The starting design is a nanobody with no well-defined position on its target, the divalent-cation tolerance protein CutA from Candidatus Verstraetearchaeota. All structures and binding effects described here are predicted by computation, and none has been measured.

The target's sequence is: MYAVVFITVGSKDEAHRIAHELVNKGLAACINIIGGVESVFYWQGKIETAPEHLLIVKTTKDRLDLLVKRTKELHTYSVPEIIWFTLEGGLKEYLDWIKNSTERA

The nanobody starts as: QVQLVESGGGLVQAGGSLRLSCAASGRTSSIVYMAWFRRAPGKEREFVAAIYGSDGSTYYTDSVKGRFTISRDHAKNTVSLQMNSLRPEDTAVYYCAAERKDGRPRPASTSWGQGTRVTVSA

This is the structural model for those sequences.
């Protein structure tokens, strides 16, 4: 079973560090780093905005527990956005590559 | 709050070495990582190195790998940056930074030192 994970981070440097760690440890096959994210959220009675980066992580479901644990250890937010969904399908050769790339963990 | 004090900057010739030190005080228990940044005249501040409290993992920007070493003394809440094989391009004000969790579900607080100047002459 394959998953796409969304992780938001507050800085480019942190985004790069988390992405490289997850790929290097075989917890993710590929991570897209998207800048230019502006987040709008409610906090302590007010609407706030903040610039962020979005990580789009491709991995397998059996790596998710370790991925979440390692991401939390590197993430600076008290409650980081780490959310995922299971892929309904995809190009078979690409999905096979995800599986092979995450078997290193 | 967290207060950060840098020391160890100065003038050095190319090929030389310097050791920067950063002492953290205050509410240090929430620090996720400590880092060094630098800013050369007319340039944006750039990341240099970081060390994580959780497992001591270290990270470096490519231009300093193999030359700079970040280390931490947990007992003294001190982070050091050993800078070897210095080049004129390393000339900058070096800032110590601490990234803290602050209870928010969004961006943490960054604490910054006042900076220490490093000048590397040809």
């Amino acid at each position: 079973m394959y998953a796409v994970v969304f992780i938001t981070v507050g800085s480019k440097d942190e985004a790069h560090r988390i992405a490289h760690e997850l790929v290097n440890k075989g917890l993710a096959a590929c991570i897209n780093i998207i800048g230019g994210v502006e987040s709008v959220f409610y906090w302590q009675g007010k609407i706030e905005t903040a610039p962020e980066h979005l990580l789009i992580v491709k991995t397998t479901k059996d790596r998710l527990d370790l991925l979440v644990k390692r991401t939390k250890e590197l993430h600076t937010y008290s409650v980081p956005e780490i959310i995922w969904f299971t892929l309904e399908g995809g190009l078979k050769e690409y999905l096979d590559w995800i599986k092979n790339s995450t078997e290193r963990a | 709050q967290v207060q950060l004090v840098e020391s160890g900057g100065g003038l050095v010739q190319a090929g030389g070495s310097l050791r920067l030190s950063c002492a953290a005080s205050g509410r240090t228990s929430s620090i996720v990582y400590m880092a060094w940044f630098r800013r050369a005249p007319g340039k944006e501040r750039e990341f240099v190195a970081a060390i994580y409290g959780s497992d001591g993992s270290t990270y470096y920007t490519d231009s300093v790998k193999g030359r700079f070493t970040i280390s931490r003394d947990h007992a003294k809440n001190t982070v050091s940056l050993q800078m070897n094989s210095l080049r004129p391009e390393d000339t900058a004000v070096y800032y110590c930074a601490a990234e803290r969790k602050d209870g928010r579900p969004r961006p943490a607080s960054t604490s910054w030192g006042q900076g220490t100047r490093v000048t590397v002459s040809a």

Residues are numbered sequentially along each chain, not by an antibody scheme. Every mutation is in the binder, and each mutant is built on the best design so far.

The first mutant combines Tyr33→Glu in CDR1 with Gly103→Leu in CDR3, and in silico its affinity declines relative to the start. An aromatic ring gives way to an acid, and a flexible glycine to a branched hydrophobic residue. Neither design can be placed reliably on the target, so contacts cannot explain the decline.

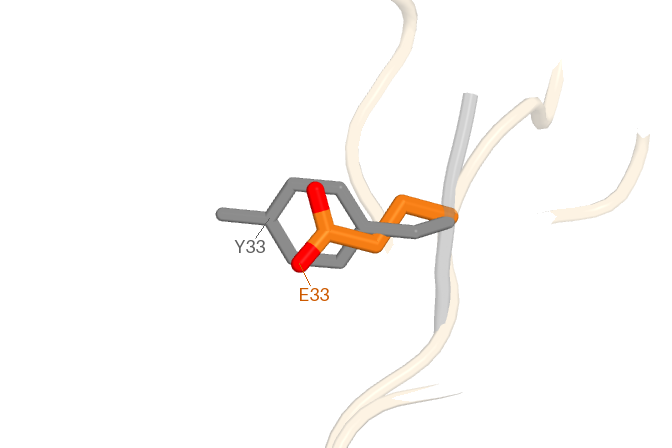
Tyr33→Glu, with the old binder laid onto the new pose, the old side chain gray and the new one orange; target residues, blue in close-ups, are too distant to appear here. Throughout, dashed lines are the polar contacts of just the one model drawn; the text goes by what most predictions agree on, which may be fewer bonds.

Given Tyr59→His in CDR2 and Arg104→Leu in CDR3, the model expects diminished binding. Position 59 gets a smaller, more polar ring, and CDR3 loses a positive charge. The binder's placement remains uncertain, and the cost cannot be assigned to either mutation.

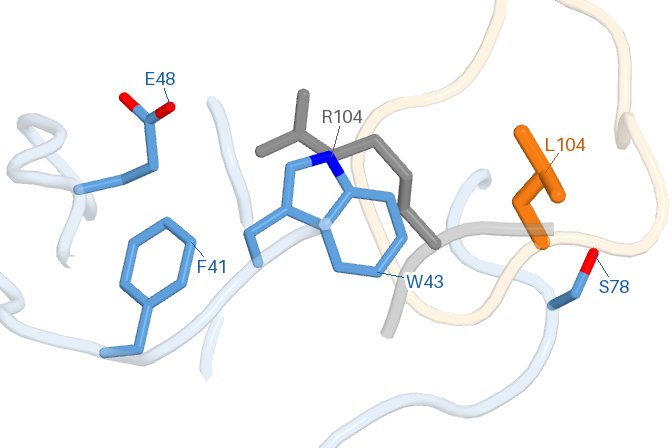
Arg104→Leu, shown with target Phe41, Trp43, Glu48 and Ser78.

The single mutant Gly103→Phe is predicted to perform worse than the start. Glycine allows backbone shapes that other residues resist, so a bulky ring may restrict CDR3, though there is no dependable structure to check this against.

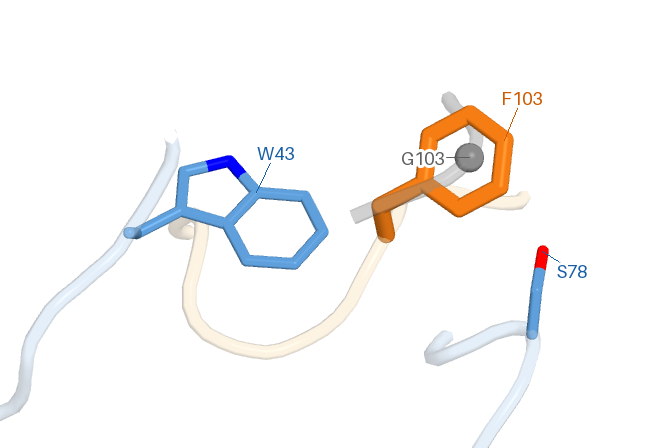
Gly103→Phe, shown with target Trp43 and Ser78.

When Ser54→Leu and Tyr59→Arg are introduced together, predicted target engagement is reduced. CDR2 gains a hydrophobic side chain and trades a ring for a positive charge, but the binder still finds no definite site.

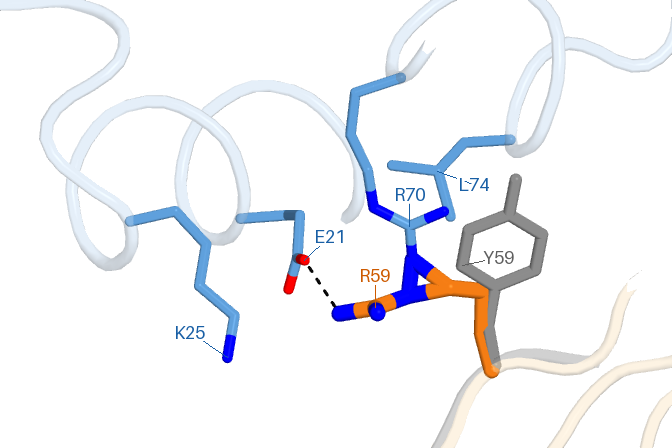
Tyr59→Arg near target Glu21, Lys25, Arg70 and Leu74, with the old binder laid onto the new pose.

When Lys101→Tyr is modeled, the complex is destabilized. A flexible, positively charged side chain in CDR3 becomes a neutral aromatic one, and there are no trustworthy contacts to say why this hurts.

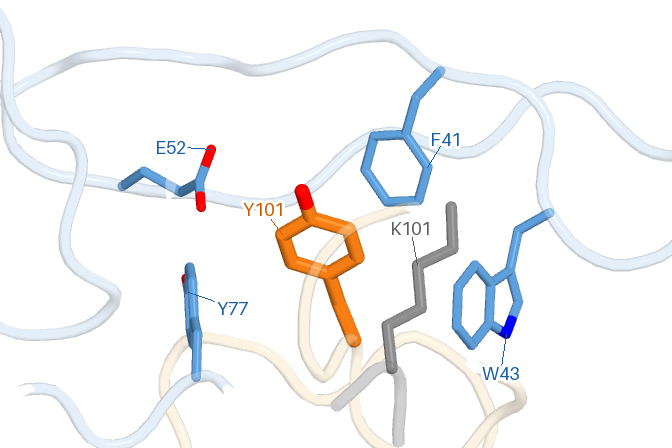
Lys101→Tyr near target Phe41, Trp43, Glu52 and Tyr77, with the old binder superimposed on the new pose.

With Gly103→Asp and Arg106→Tyr, computed affinity falls below that of the start. Both mutations make CDR3 more negative, one by adding an acid and the other by removing a base. The binding geometry is again unresolved, and the starting design remains the best design so far.

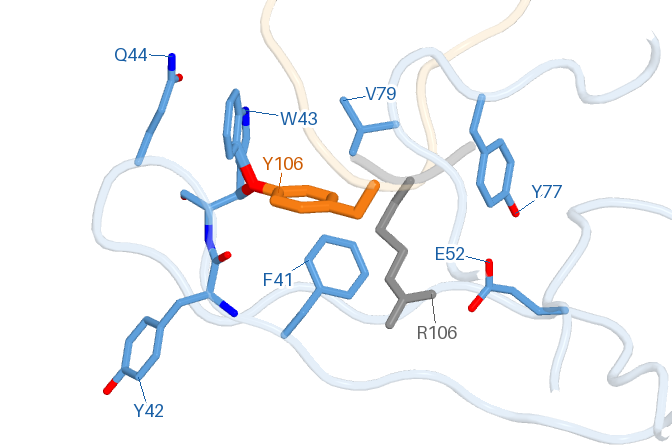
Arg106→Tyr among target residues including Phe41, Trp43, Glu52 and Tyr77.

Given Tyr59→Phe and Lys101→Arg, the model expects improved binding. Where the old residues had no reliable partners, there is now an interface to read. In CDR2, Phe59 rests against target Arg17, Glu21 and Leu74, all in helices. Leucine and the carbon stems of charged side chains offer a plausible seat for a ring without a hydroxyl.

In CDR3, Arg101 hydrogen-bonds to the backbone of target Lys72, His75 and Tyr77 and lies against target Thr76 and Tyr77. Arginine's broad guanidinium group can reach several carbonyl oxygens at once, which probably suits this spot where a helix runs into a loop. The mutations share the credit, and both are carried forward.

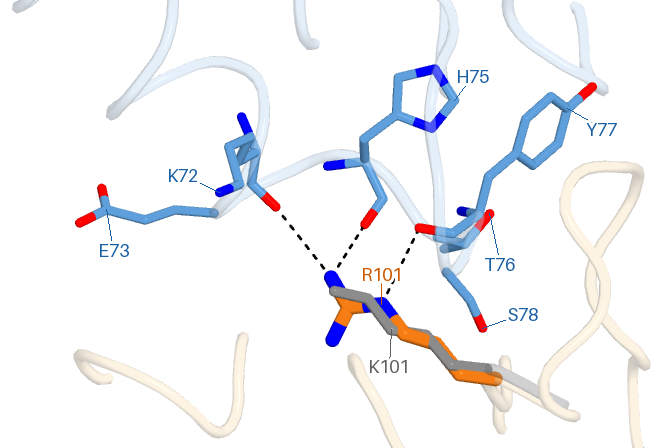
Lys101→Arg, shown with target Lys72, Glu73, His75, Thr76, Tyr77 and Ser78.

The Tyr52→Trp mutant is predicted to perform far worse than the best design so far. Tyr52, in CDR2, hydrogen-bonds to target Arg17 and the backbone of target Leu74 while packing against both residues. With tryptophan, the binder loses its defined position. The likely reason is that this site needs both the size of tyrosine's ring and the hydroxyl at its tip.

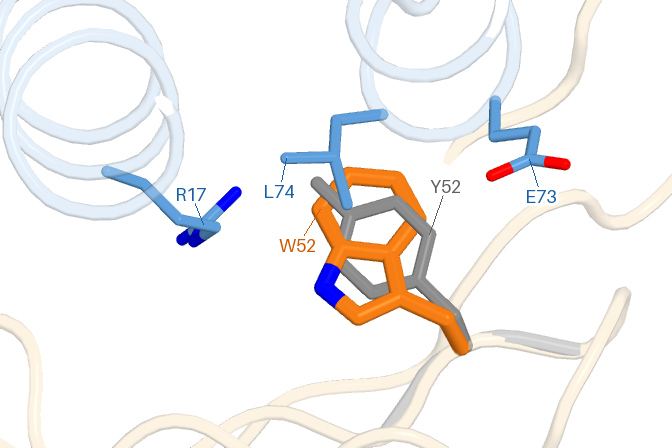
Tyr52→Trp near target Arg17, Glu73 and Leu74, with the mutant laid onto the earlier design's pose.

Pairing Ala50→Ser in CDR2 with Asp102→Asn in CDR3 sharply reduces predicted target engagement. Beforehand, Ala50 only grazes target Arg17, and Asp102 only grazes target Ser78; afterward, the binder cannot be placed with confidence. Such light contacts do not explain so large a loss from conservative substitutions.

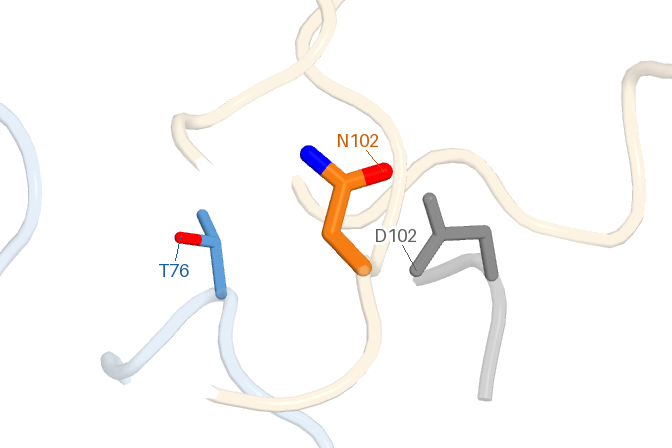
Asp102→Asn, shown with target Thr76.

When Arg104→Gly is modeled, the complex is destabilized. Arg104 in CDR3 forms a salt bridge with target Glu48 and leans on target Trp43, both in strands. Glycine has no side chain for either job and may also loosen the loop, which could be why the mutant has no settled placement.

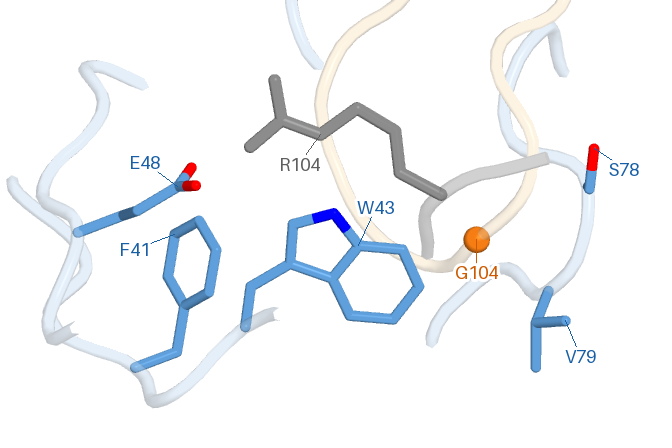
Arg104→Gly, shown with target Phe41, Trp43, Glu48, Ser78 and Val79.

With Asp55→Ser and Gly103→Ala, affinity in silico declines steeply. Asp55 in CDR2 makes a salt bridge with target Arg70, despite lying near the like charge of target Glu73, and the backbone of binder Gly103 hydrogen-bonds to target Ser78. The mutant no longer docks in a definite way. Losing the charge pair, straining the CDR3 turn, or both could be responsible.

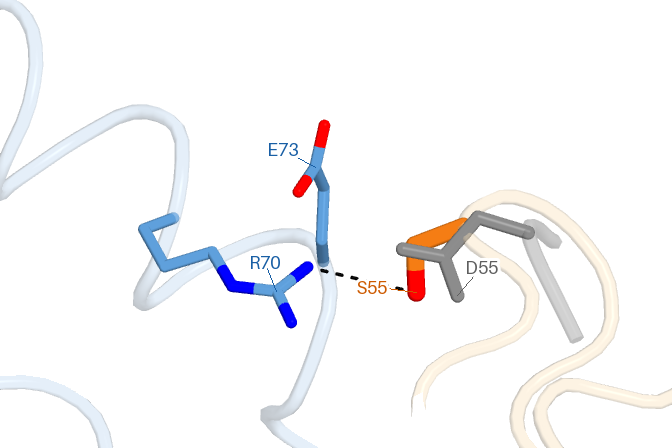
Asp55→Ser, shown with target Arg70 and Glu73.

Given Gly53→Met in CDR2 and Glu99→Ala in CDR3, the model expects greatly improved binding. Glu99 packs against target Thr76 but holds its negative charge close to target Glu14. Ala99 merely brushes both, so relief of charge repulsion is a reasonable explanation. Position 53 makes no consistent target contact as glycine or methionine, yet an indirect contribution cannot be excluded. Both mutations join the best design so far.

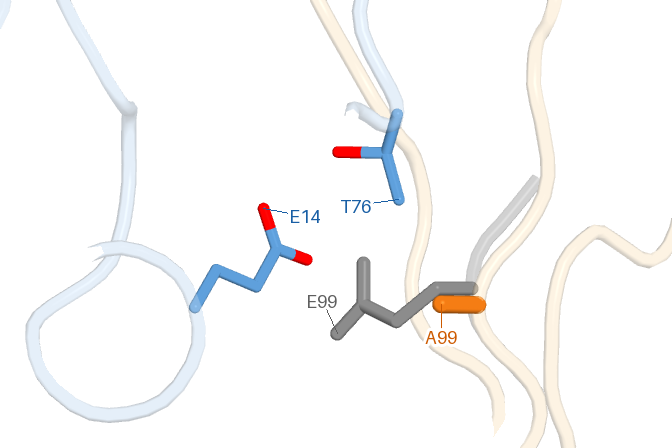
Glu99→Ala, shown with target Glu14 and Thr76.

The Pro107→His mutant is predicted to perform better than the best design so far. This CDR3 proline has no lasting contact with the target, and histidine only skims target Thr76 and Tyr77. The clearer changes are next door: binder Pro105 now packs against target Phe41, while binder Arg106 gains a hydrogen bond to target Thr8 and contact with target Ser39. Removing proline's backbone constraint may let the loop settle more closely onto the strands. His107 is kept.

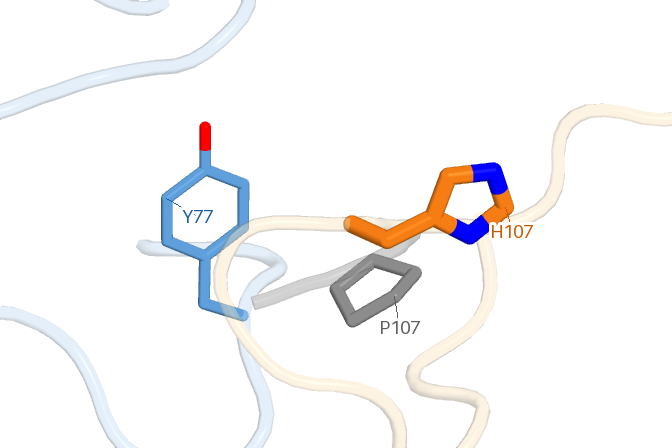
Pro107→His, shown with target Tyr77.

Combining Tyr52→Val with Ala99→Met reduces predicted target engagement. Valine loses the tyrosine's hydrogen bonds and its packing against target Arg17, leaving only a faint touch on target Leu74. Met99, for all its length, just reaches target Arg17 and Thr76. Packing is also lost between binder Tyr33 and target Glu14, and between framework Phe37 and target Asp13. This fits a need for tyrosine at position 52, although methionine may share the blame.

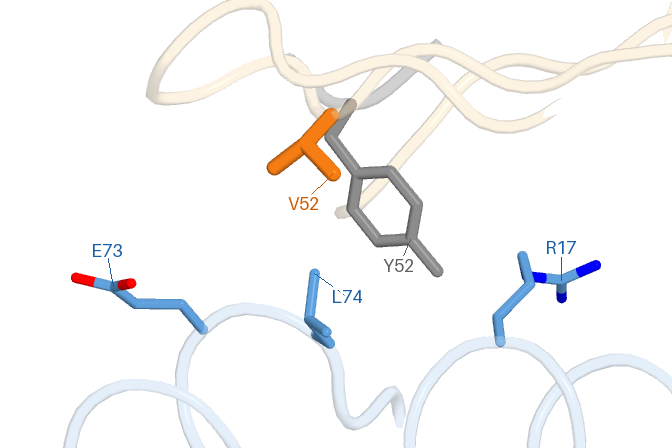
Tyr52→Val, shown with target Arg17, Glu73 and Leu74.

When Tyr33→Glu and Arg104→Lys are modeled, the complex is strongly destabilized. Tyr33 in CDR1 hydrogen-bonds to target Glu14 and packs against target Glu14, Arg17 and Thr76. Glutamate exchanges all this for a salt bridge with target Arg17. Lys104 preserves the salt bridge to target Glu48 and adds contact with target Trp43.

Elsewhere, binder Ala99 and Asp102 gain contacts, while binder Phe37 and Arg101 lose their packing against target Asp13 and Thr76, respectively. The missing ring seems the likelier cause, though the pair does not isolate it. A new salt bridge need not repay what is given up to make it.

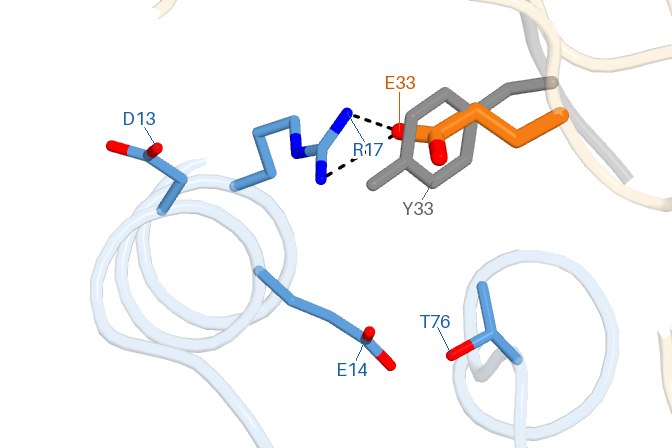
Tyr33→Glu, shown with target Asp13, Glu14, Arg17 and Thr76.

In silico, the Arg106→Leu mutant's affinity drops far below that of the best design so far. Arg106 in CDR3 forms salt bridges with target Glu52 and Glu81, hydrogen-bonds to target Thr8, and lies against target Ser39, Phe41 and Tyr77. Leucine offers neither charge nor side-chain hydrogen bonds, and the binder's position becomes uncertain, suggesting that this arginine is an anchor.

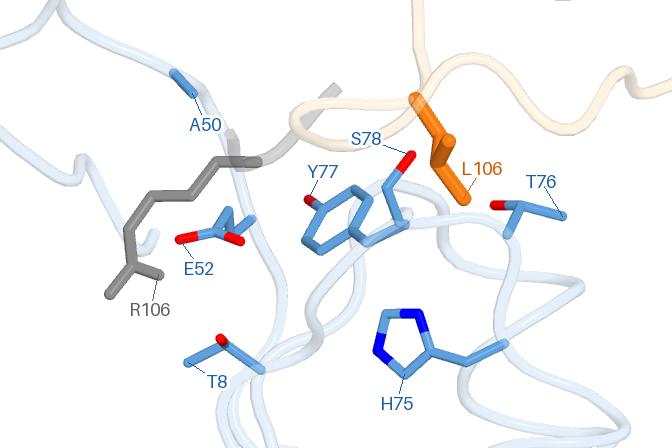
Arg106→Leu near target residues including Thr8, Glu52 and Tyr77, with the mutant laid onto the earlier design's pose.

Given Arg106→Glu, the model expects greatly diminished binding. Of the arginine's partners, glutamate keeps only target Phe41. The binder shifts, its Tyr33 coming off target Arg17 and its Pro105 off target Phe41. An acid is presumably repelled by target Glu52 and Glu81, but since neutral leucine also fares badly, the site appears to need the positive, hydrogen-bonding group itself.

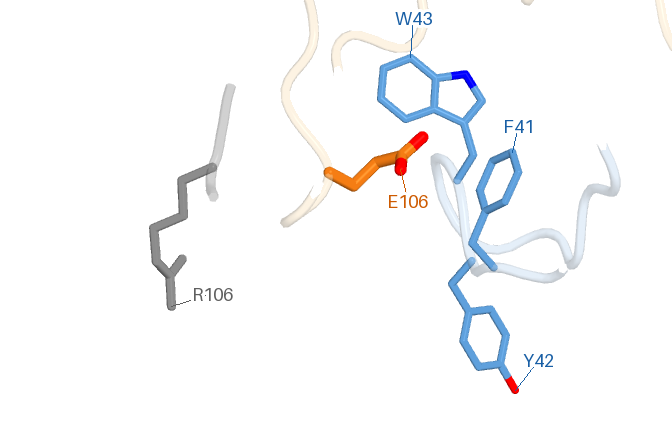
Arg106→Glu near target Phe41, Tyr42 and Trp43, with the old binder laid onto the new pose.

The Tyr33→Arg mutant is predicted to perform far worse than the best design so far. The tyrosine's packing and its hydrogen bond to target Glu14 vanish, and a positive charge now sits near target Arg17. CDR3 gains some contacts and loses others, including the hydrogen bond from its Arg106 to target Thr8. With both an acid and a base appearing in poorer mutants, position 33 seems to prefer a neutral ring that can lie against oppositely charged neighbors.

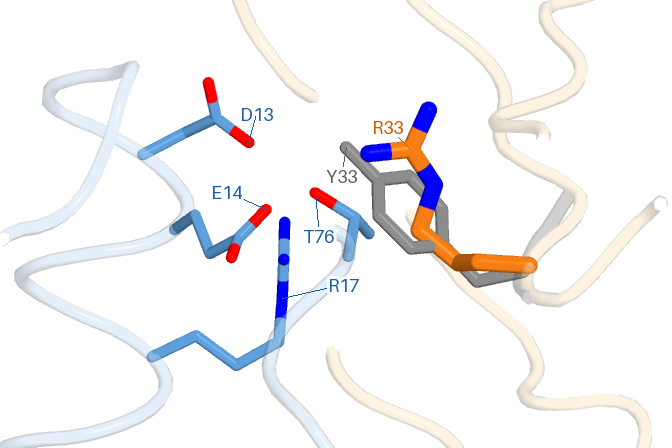
Tyr33→Arg, shown with target Asp13, Glu14, Arg17 and Thr76.

The best design overall carries Gly53→Met, Tyr59→Phe, Glu99→Ala, Lys101→Arg and Pro107→His. It is predicted to bind far better than the start, through a confidently modeled interface.

Its sequence is: QVQLVESGGGLVQAGGSLRLSCAASGRTSSIVYMAWFRRAPGKEREFVAAIYMSDGSTFYTDSVKGRFTISRDHAKNTVSLQMNSLRPEDTAVYYCAAARRDGRPRHASTSWGQGTRVTVSA

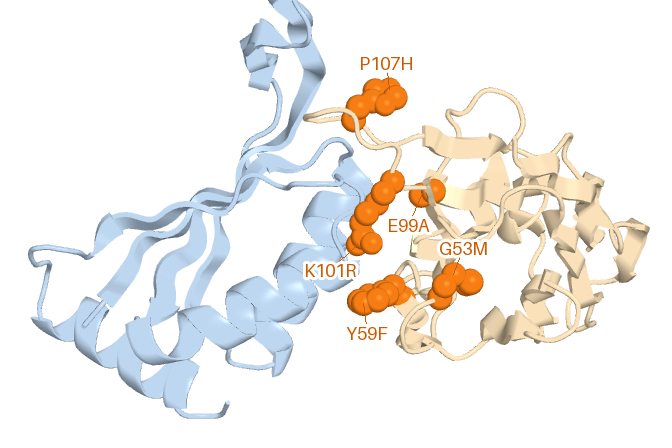
The whole final complex, with the target pale blue, the binder pale orange, and the side chains that differ from the start as orange spheres.

On the target's helices, the predictions favor aromatic side chains gathered around target Arg17. Binder positions 33 and 52 do best as tyrosines, which both pack and hydrogen-bond, and position 59 as phenylalanine, a mutation tested only alongside Arg101. Framework Phe37 and Phe47 extend this surface to target Asp13, while binder Asp55 and Ser57 supply an acid and a hydroxyl for target Arg70.

On the neighboring loop and strands, the predictions favor arginines in CDR3: Arg101 for the backbone around target His75, Arg104 for target Glu48, and especially Arg106 for target Glu52 and Glu81. Around these, they favor glycine at binder position 103, histidine over proline at 107, and a small neutral residue at 99, whose benefit is seen together with Met53. They argue against an acid close to target Glu14, a charge of either sign at binder position 33, a larger or smaller replacement for binder Tyr52, and any loss of positive charge at binder positions 104 and 106.